Scientist: A lone tyrosine stands out in this site, on a mostly helical surface of an Hpt domain protein from Rosistilla. We start with a minibinder against it.

Target sequence, possibly one domain of the protein: MSELPKDDKPWIDRLGECTGNHHESMVAVAEGLVMELPDVSQRLRVAIAGGTPKEIERYGHTLKSCLKYVSSGDEVALAEEIERCGRESRVSDAVALYDQLQPTVQAWQDRVQQWLDRQ

Starting binder: SSERQREALKEIVRVIIRFLAEEDREKAPEIIRALLEFAVLMTDGDIEELVERLADELREEAEDEELVERAIEELREIASQ

Co-folded model of the target and the binder:
């Protein structure tokens, strides 16, 4: 199980860079991330379970793009590989990658919410 | 989820209006682009359709018609790039 770095500065700096370093824009995107991360993760899980490569590629891409707002780490590479699995119709490979990635997605969801609660 | 996405889009609209009303207008294109790109992810939709939805929200939510039309012009210019 992957644990996020304890220091908030790197991910807050990245969110700022992605949103023009404007606090209200950072909050708006963070609120969107907390809502979008669980939805796209669930849609990806359903796509993998249903064996639908185009949807795996689509939601893998969306998840990767969402995660890039807070991270440049291994979870982004995992989402990119899931996207590639969809593009290359390697559905069974995506199962293990999703299982590896999902705890980190949940952790980001929680971390961003905690930050939002303090704004 | 659809209702929550609509609420999030309204927050994006309010931020855009504030940027255009404030003296940080030099940064407005960069920030509007960042917000538009994120809104596309949230709606999983066509950028042109999204821009028209945001334009409708801007016209509905804001009282300053001149500011709203400037915001819509900025959105369309950014979307056309």
């Amino acid at each position: 199980m992957s644990e996020l770095p304890k220091d908030d500065k790197p991910w807050i700096d990245r969110l700022g860079e992605c949103t023009g370093n404007h606090h209200e824009s950072m909050v708006a995107v963070a609120e969107g991330l907390v809502m979008e991360l669980p939805d796209v993760s669930q849609r990806l899980r359903v796509a993998i379970a249903g064996g639908t490569p185009k949807e795996i590629e689509r939601y893998g891409h969306t998840l990767k793009s969402c995660l890039k707002y807070v991270s440049s780490g291994d979870e982004v590479a995992l989402a990119e590989e899931i996207e590639r699995c969809g593009r290359e119709s390697r559905v069974s490979d995506a199962v293990a990658l999703y299982d590896q990635l999902q705890p980190t997605v949940q952790a980001w969801q929680d971390r961003v919410q905690q930050w939002l609660d303090r704004q | 989820s659809s209702e929550r996405q609509r609420e999030a889009l309204k927050e994006i609209v309010r931020v855009i209006i504030r940027f255009l009303a404030e003296e940080d207008r030099e940064k407005a294109p960069e920030i509007i682009r960042a917000l538009l790109e994120f809104a596309v992810l949230m709606t999983d939709g066509d950028i042109e359709e999204l821009v028209e939805r945001l334009a409708d929200e801007l016209r509905e939510e804001a009282e300053d018609e001149e500011l709203v039309e400037r915001a819509i012009e900025e959105l369309r210019e950014i979307a056309s790039q």

Where does the binder sit?

Colleague: Its second helix lays F38 against the target's V29, G32, L33 and that tyrosine, Y69. Its first helix runs past the target's H22, E24 and M35. Every structure and outcome here is a computed prediction, untested by experiment. Each step mutates the template, meaning the best binder so far.

Scientist: Take R to K at position 18, F to R at 19 and L to F at 35. Is that variant worth pursuing?

Colleague: No, it is predicted to bind worse. In the template, R18 forms a salt bridge with the target's E24, F19 rests on H22, and L35 on S25. The variant has no reliable placement, so I can't describe new contacts or blame one mutation.

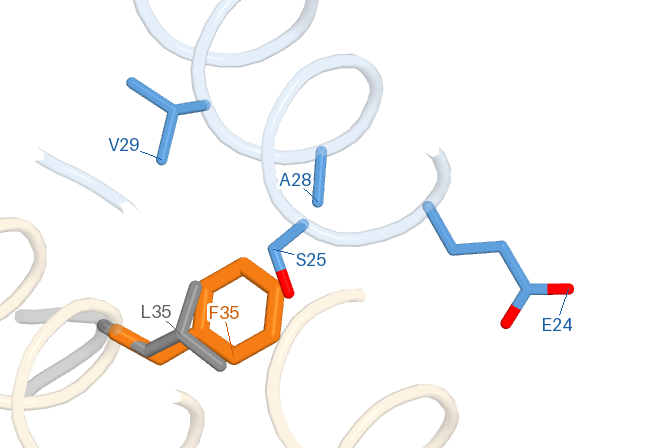
L to F at position 35 near the target's E24, S25, A28 and V29, with the old side chain gray, the new one orange and target residues blue. Throughout, dashed lines are the polar contacts of just the one model drawn; the discussion ignores those that don't recur across predictions.

Scientist: Does E to R at position 37 help or hurt?

Colleague: It hurts, in the prediction. E37, on the second helix, only grazes the target's Y69. With arginine, the binder's position becomes uncertain, and that faint contact doesn't explain why.

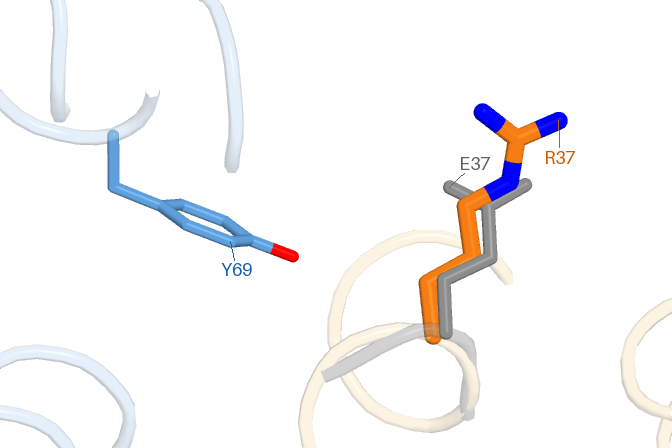
E to R at position 37, with the target's Y69.

Scientist: I need a binder at least as good as the template. Does E to K at position 11 clear that bar?

Colleague: Yes, and it is predicted to surpass it. E11, on the first helix, brushes the target's E31, acid beside acid. Lysine makes a salt bridge there, probably turning repulsion into attraction, and the binder's A8 gains contact with M35. This becomes the template.

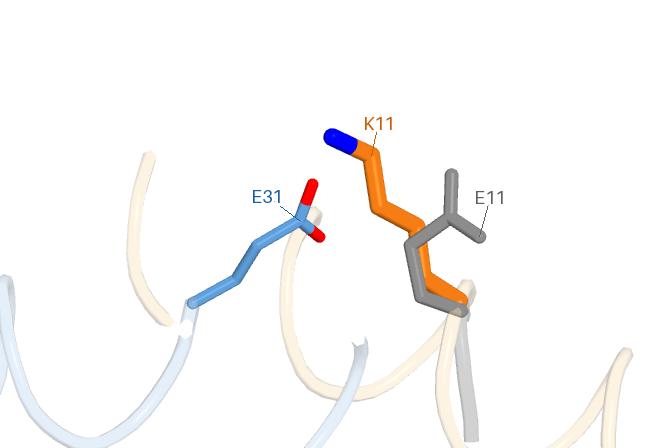
E to K at position 11, with the target's E31.

Scientist: Are E to R at position 37, L to A at 50 and E to M at 61 harmful or helpful together?

Colleague: Very helpful, the predictions suggest, and all three carry forward. None of the old residues contacts the target steadily. R37 now skims the target's C18 and Y69, while A50 in the third helix and M61 in a loop stay clear. The binder's E7 picks up M35 and I31 picks up G20, while A8 leaves M35 and M42 leaves G32. That hardly explains the gain. R37 alone hurts on the earlier template, so context may matter.

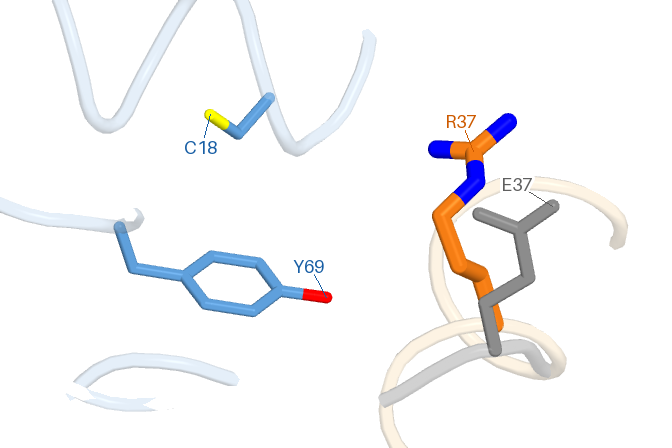
E to R at position 37, with the target's C18 and Y69.

Scientist: Is F to L at position 19 worth pursuing?

Colleague: Yes, it is expected to bind better, and we keep it. Both side chains lie against H22 in a target loop. The binder's L41 gains T62, though E7 loses M35. Perhaps the smaller, still hydrophobic leucine lets the helices settle more comfortably.

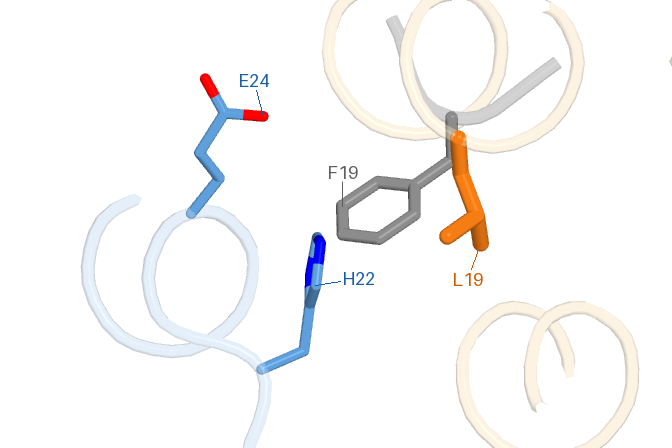
F to L at position 19, with the target's H22 and E24.

Scientist: Do S to Y at position 1, V to Y at 15 and I to H at 31 help or hurt?

Colleague: They hurt badly, as modelled. S1 brushes the target's D39 and R43, and Y1 only R43. Y15 keeps valine's contact with E24, adds a hydrogen bond to it and reaches A28. H31 sits on H22, as isoleucine does. The binder's Q5 and A8 gain contacts, but K11 stops packing against E31 and L19 leaves H22. The added bulk may shift the first helix, though no mutation is isolated.

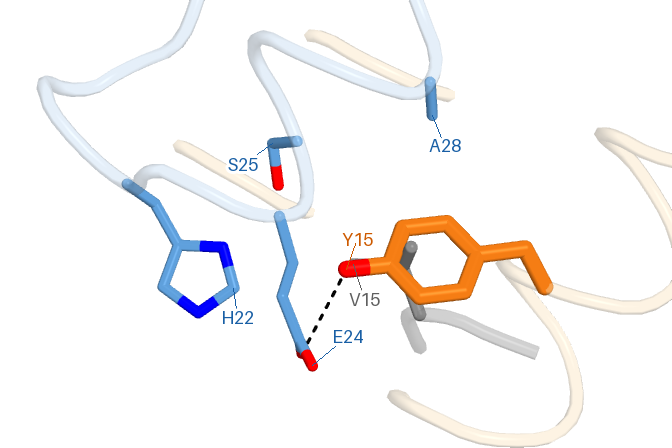
V to Y at position 15, with the target's H22, E24, S25 and A28.

Scientist: Does L to I at position 54 at least match the template?

Colleague: No, its predicted binding falls short. Neither residue, on the third helix, touches the target consistently, so contacts offer no explanation. Isoleucine branches close to the backbone and may suit the binder's own fold less well.

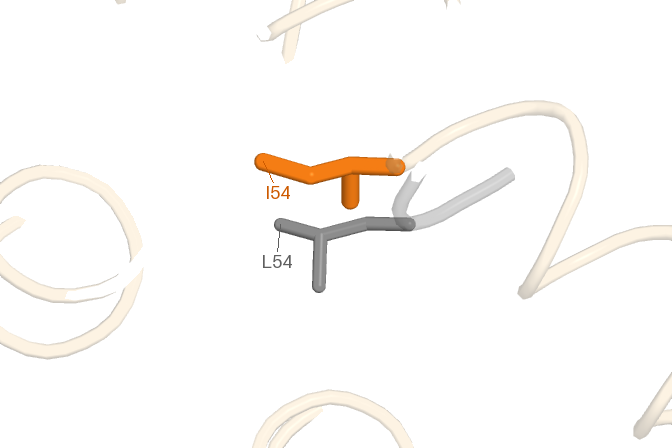
L to I at position 54, with no target residue close enough to draw.

Scientist: Is E to R at position 77 harmful or helpful?

Colleague: Neither, apparently: computed binding is about the same. This fourth-helix position has no lasting target contact with either charge. The template keeps glutamate.

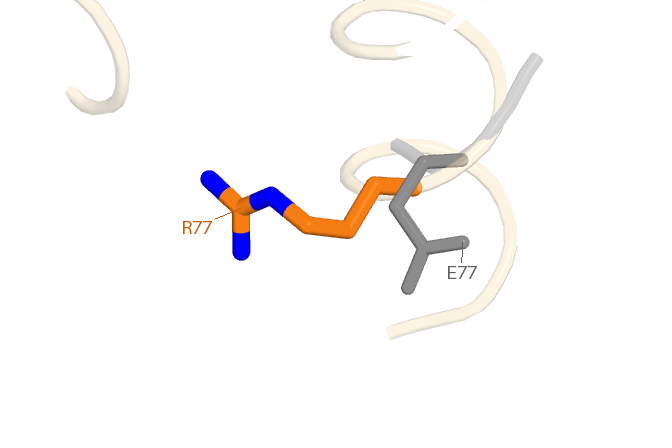
E to R at position 77, with no target residue close enough to draw.

Scientist: What about K to E at position 11, E to R at 30 and A to L at 34? Worth pursuing?

Colleague: No, predicted binding is far worse, with no dependable pose. In the template, K11 pairs with the target's E31, E30 grazes G20, and A34 nestles against T19. Undoing the salt bridge plausibly costs something, and leucine may crowd T19, but the effects can't be separated.

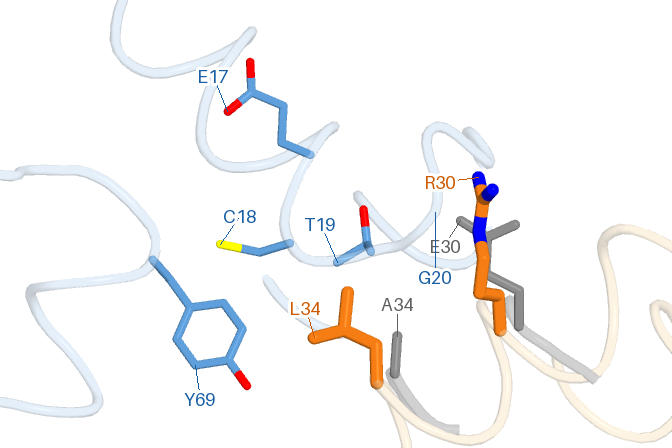
A to L at position 34 and E to R at 30, laid onto the earlier design's pose, with the target's E17, C18, T19, G20 and Y69.

Scientist: Does E to I at position 7 help or hurt?

Colleague: It helps, according to the prediction. E7 has no stable contact in this template, whereas isoleucine leans on the target's M35, a natural partner for a hydrophobic side chain. The binder's M42 also settles against G32 and E36. I7 joins the template.

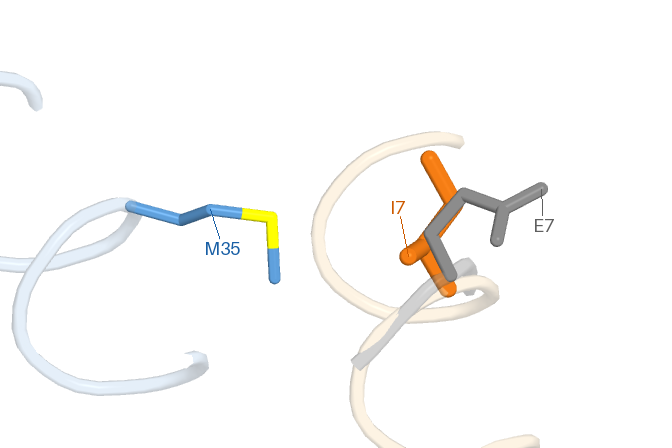
E to I at position 7, with the target's M35.

Scientist: Does F to V at position 38 hold up against the template?

Colleague: No, it is predicted to fall far short. F38 spans the target's V29, G32, L33 and Y69, while valine reaches only V29 and Y69. The binder's I7 also loses M35, and L41 loses T62 and S65. Glycine, lacking a side chain, probably leaves a hollow at G32 that valine can't fill.

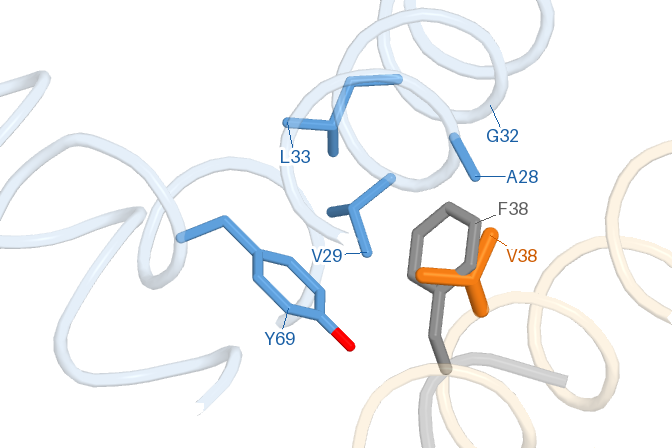
F to V at position 38, with the target's A28, V29, G32, L33 and Y69.

Scientist: Is L to F at position 35, by itself, harmful or helpful?

Colleague: Very harmful, going by the model. Leucine rests on the target's S25, and phenylalanine extends to V29 as well. The binder's E30 gains G20, but M42 comes off G32. The ring may be too bulky here, nudging the second helix out of place.

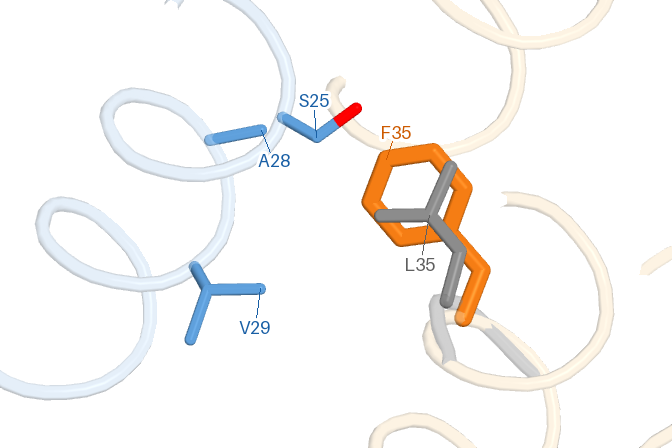
L to F at position 35, with the target's S25, A28 and V29.

Scientist: Is F to Y at position 38 worth pursuing?

Colleague: No, it is expected to bind much worse. Tyrosine keeps the contacts with the target's V29, G32 and Y69 and hydrogen-bonds to the backbone of V29 and L33. But it stops packing against L33, and the binder's M42 loses G32. The pocket seems too snug or too nonpolar for a hydroxyl.

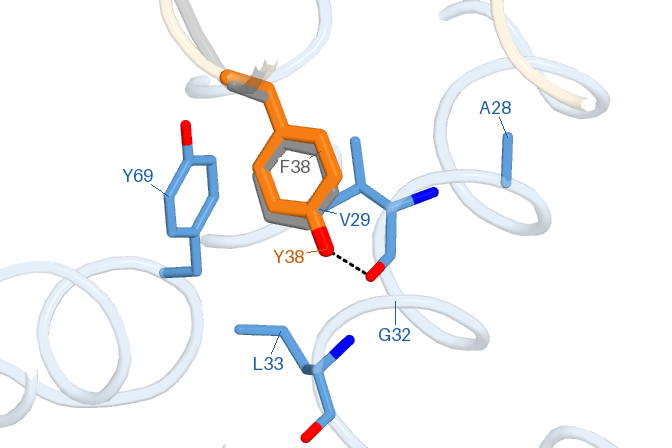
F to Y at position 38, with the target's A28, V29, G32, L33 and Y69.

Scientist: Does M to Q at position 42 help or hurt?

Colleague: It hurts predicted binding a great deal. Methionine, on the second helix, covers the target's G32 and E36, while glutamine merely brushes E36. The binder's D44 gains packing against R58, without rescuing it. A polar amide is probably a poor cover for the surface around G32.

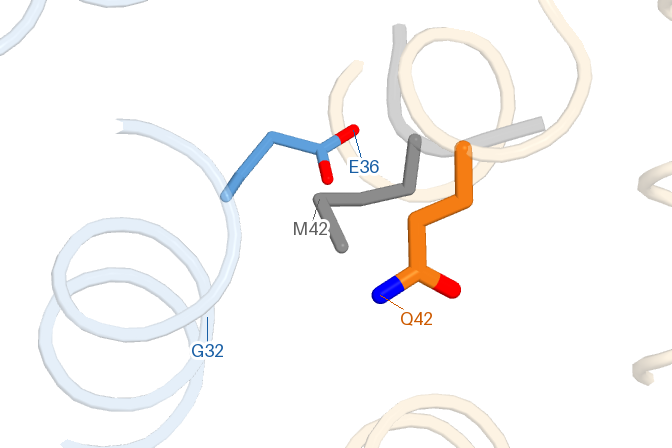
M to Q at position 42, with the target's G32 and E36.

Scientist: Does F to I at position 38 clear the template's bar?

Colleague: No, the prediction puts it far below. Isoleucine touches the same target residues as phenylalanine, and the binder's backbone at 34 and 38 hydrogen-bonds to Y69. Yet the binder's M42 slips off G32, and I7 loses M35 as Q5 and M42 move onto it. With the valine and tyrosine results, this suggests the pocket wants phenylalanine's flat, nonpolar shape.

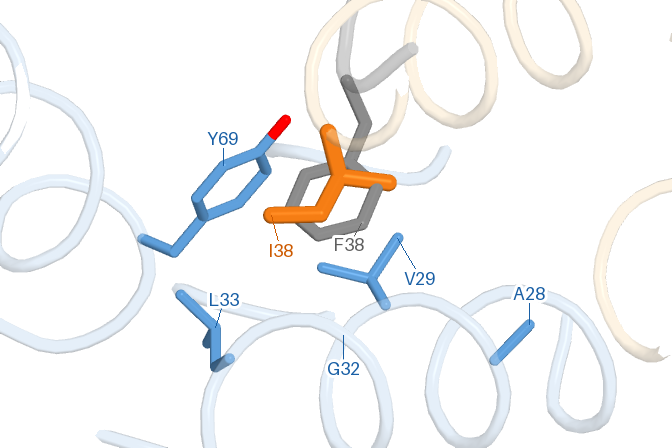
F to I at position 38, with the target's A28, V29, G32, L33 and Y69.

Scientist: Are L to N at position 19, E to L at 30 and R to S at 37 harmful or helpful?

Colleague: Strongly harmful, by the prediction, and the variant can't be placed with confidence. The template's L19 lies on the target's H22, while E30 and R37 just skim G20 and Y69. Losing the hydrophobic contact at 19 is a plausible cause, but it isn't tested alone.

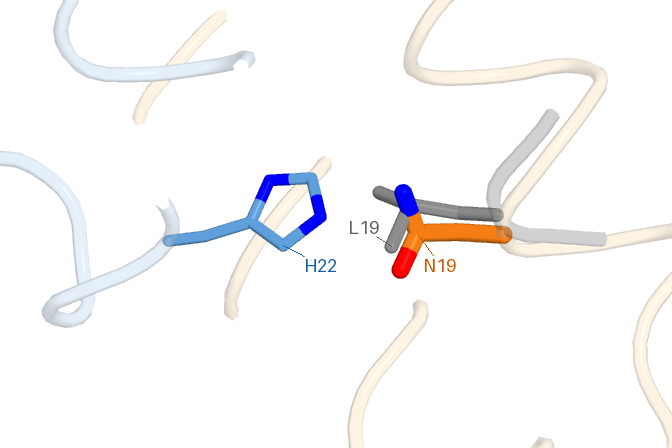
L to N at position 19, with the target's H22.

Scientist: Is R to A at position 18 worth pursuing?

Colleague: Not for binding, which is predicted to be about unchanged. Arginine's salt bridge with the target's E24 disappears, and alanine makes no steady contact in its place. Water may compete for that pairing, leaving little net benefit. The template keeps R18.

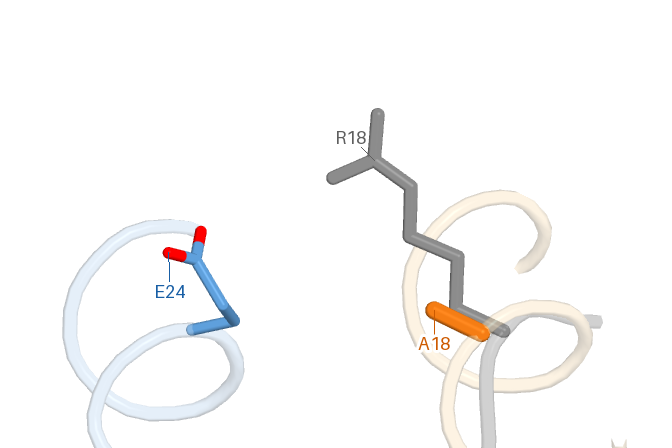
R to A at position 18, with the target's E24.

Scientist: Which design comes out best overall?

Colleague: The current template, carrying I7, K11, L19, R37, A50 and M61. It is predicted to bind far better than the start, with a confidently modelled interface.

Final binder: SSERQRIALKKIVRVIIRLLAEEDREKAPEIIRALLRFAVLMTDGDIEEAVERLADELREMAEDEELVERAIEELREIASQ

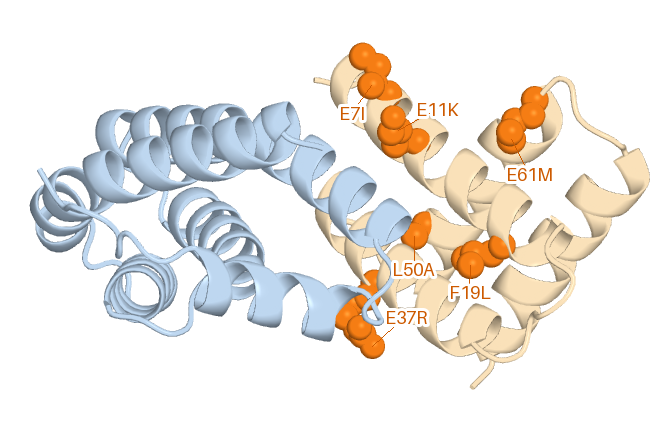
The whole final complex, with the target pale blue, the binder pale orange and side chains that differ from the start as orange spheres.

Scientist: So what does this target want from a binder?

Colleague: The predictions favor a nonpolar center on the binder's second helix: phenylalanine at 38 among the target's V29, G32, L33 and Y69, methionine at 42 over G32 and E36, and leucine at 35 against S25. On the first helix, they favor a hydrophobic residue at 7 for M35, a positive charge at 11 for E31, and leucine over phenylalanine at 19 for H22.

The binder's V15, I31, A34, L41 and D44 complete the modelled interface, though none is varied alone, and R18's salt bridge looks dispensable. R37, A50 and M61 are supported only as a group. The predictions argue against valine, isoleucine or tyrosine at 38, a bulky ring at 35, a polar amide at 42 and isoleucine at 54. Extra hydrogen bonds don't appear to make up for disturbed packing.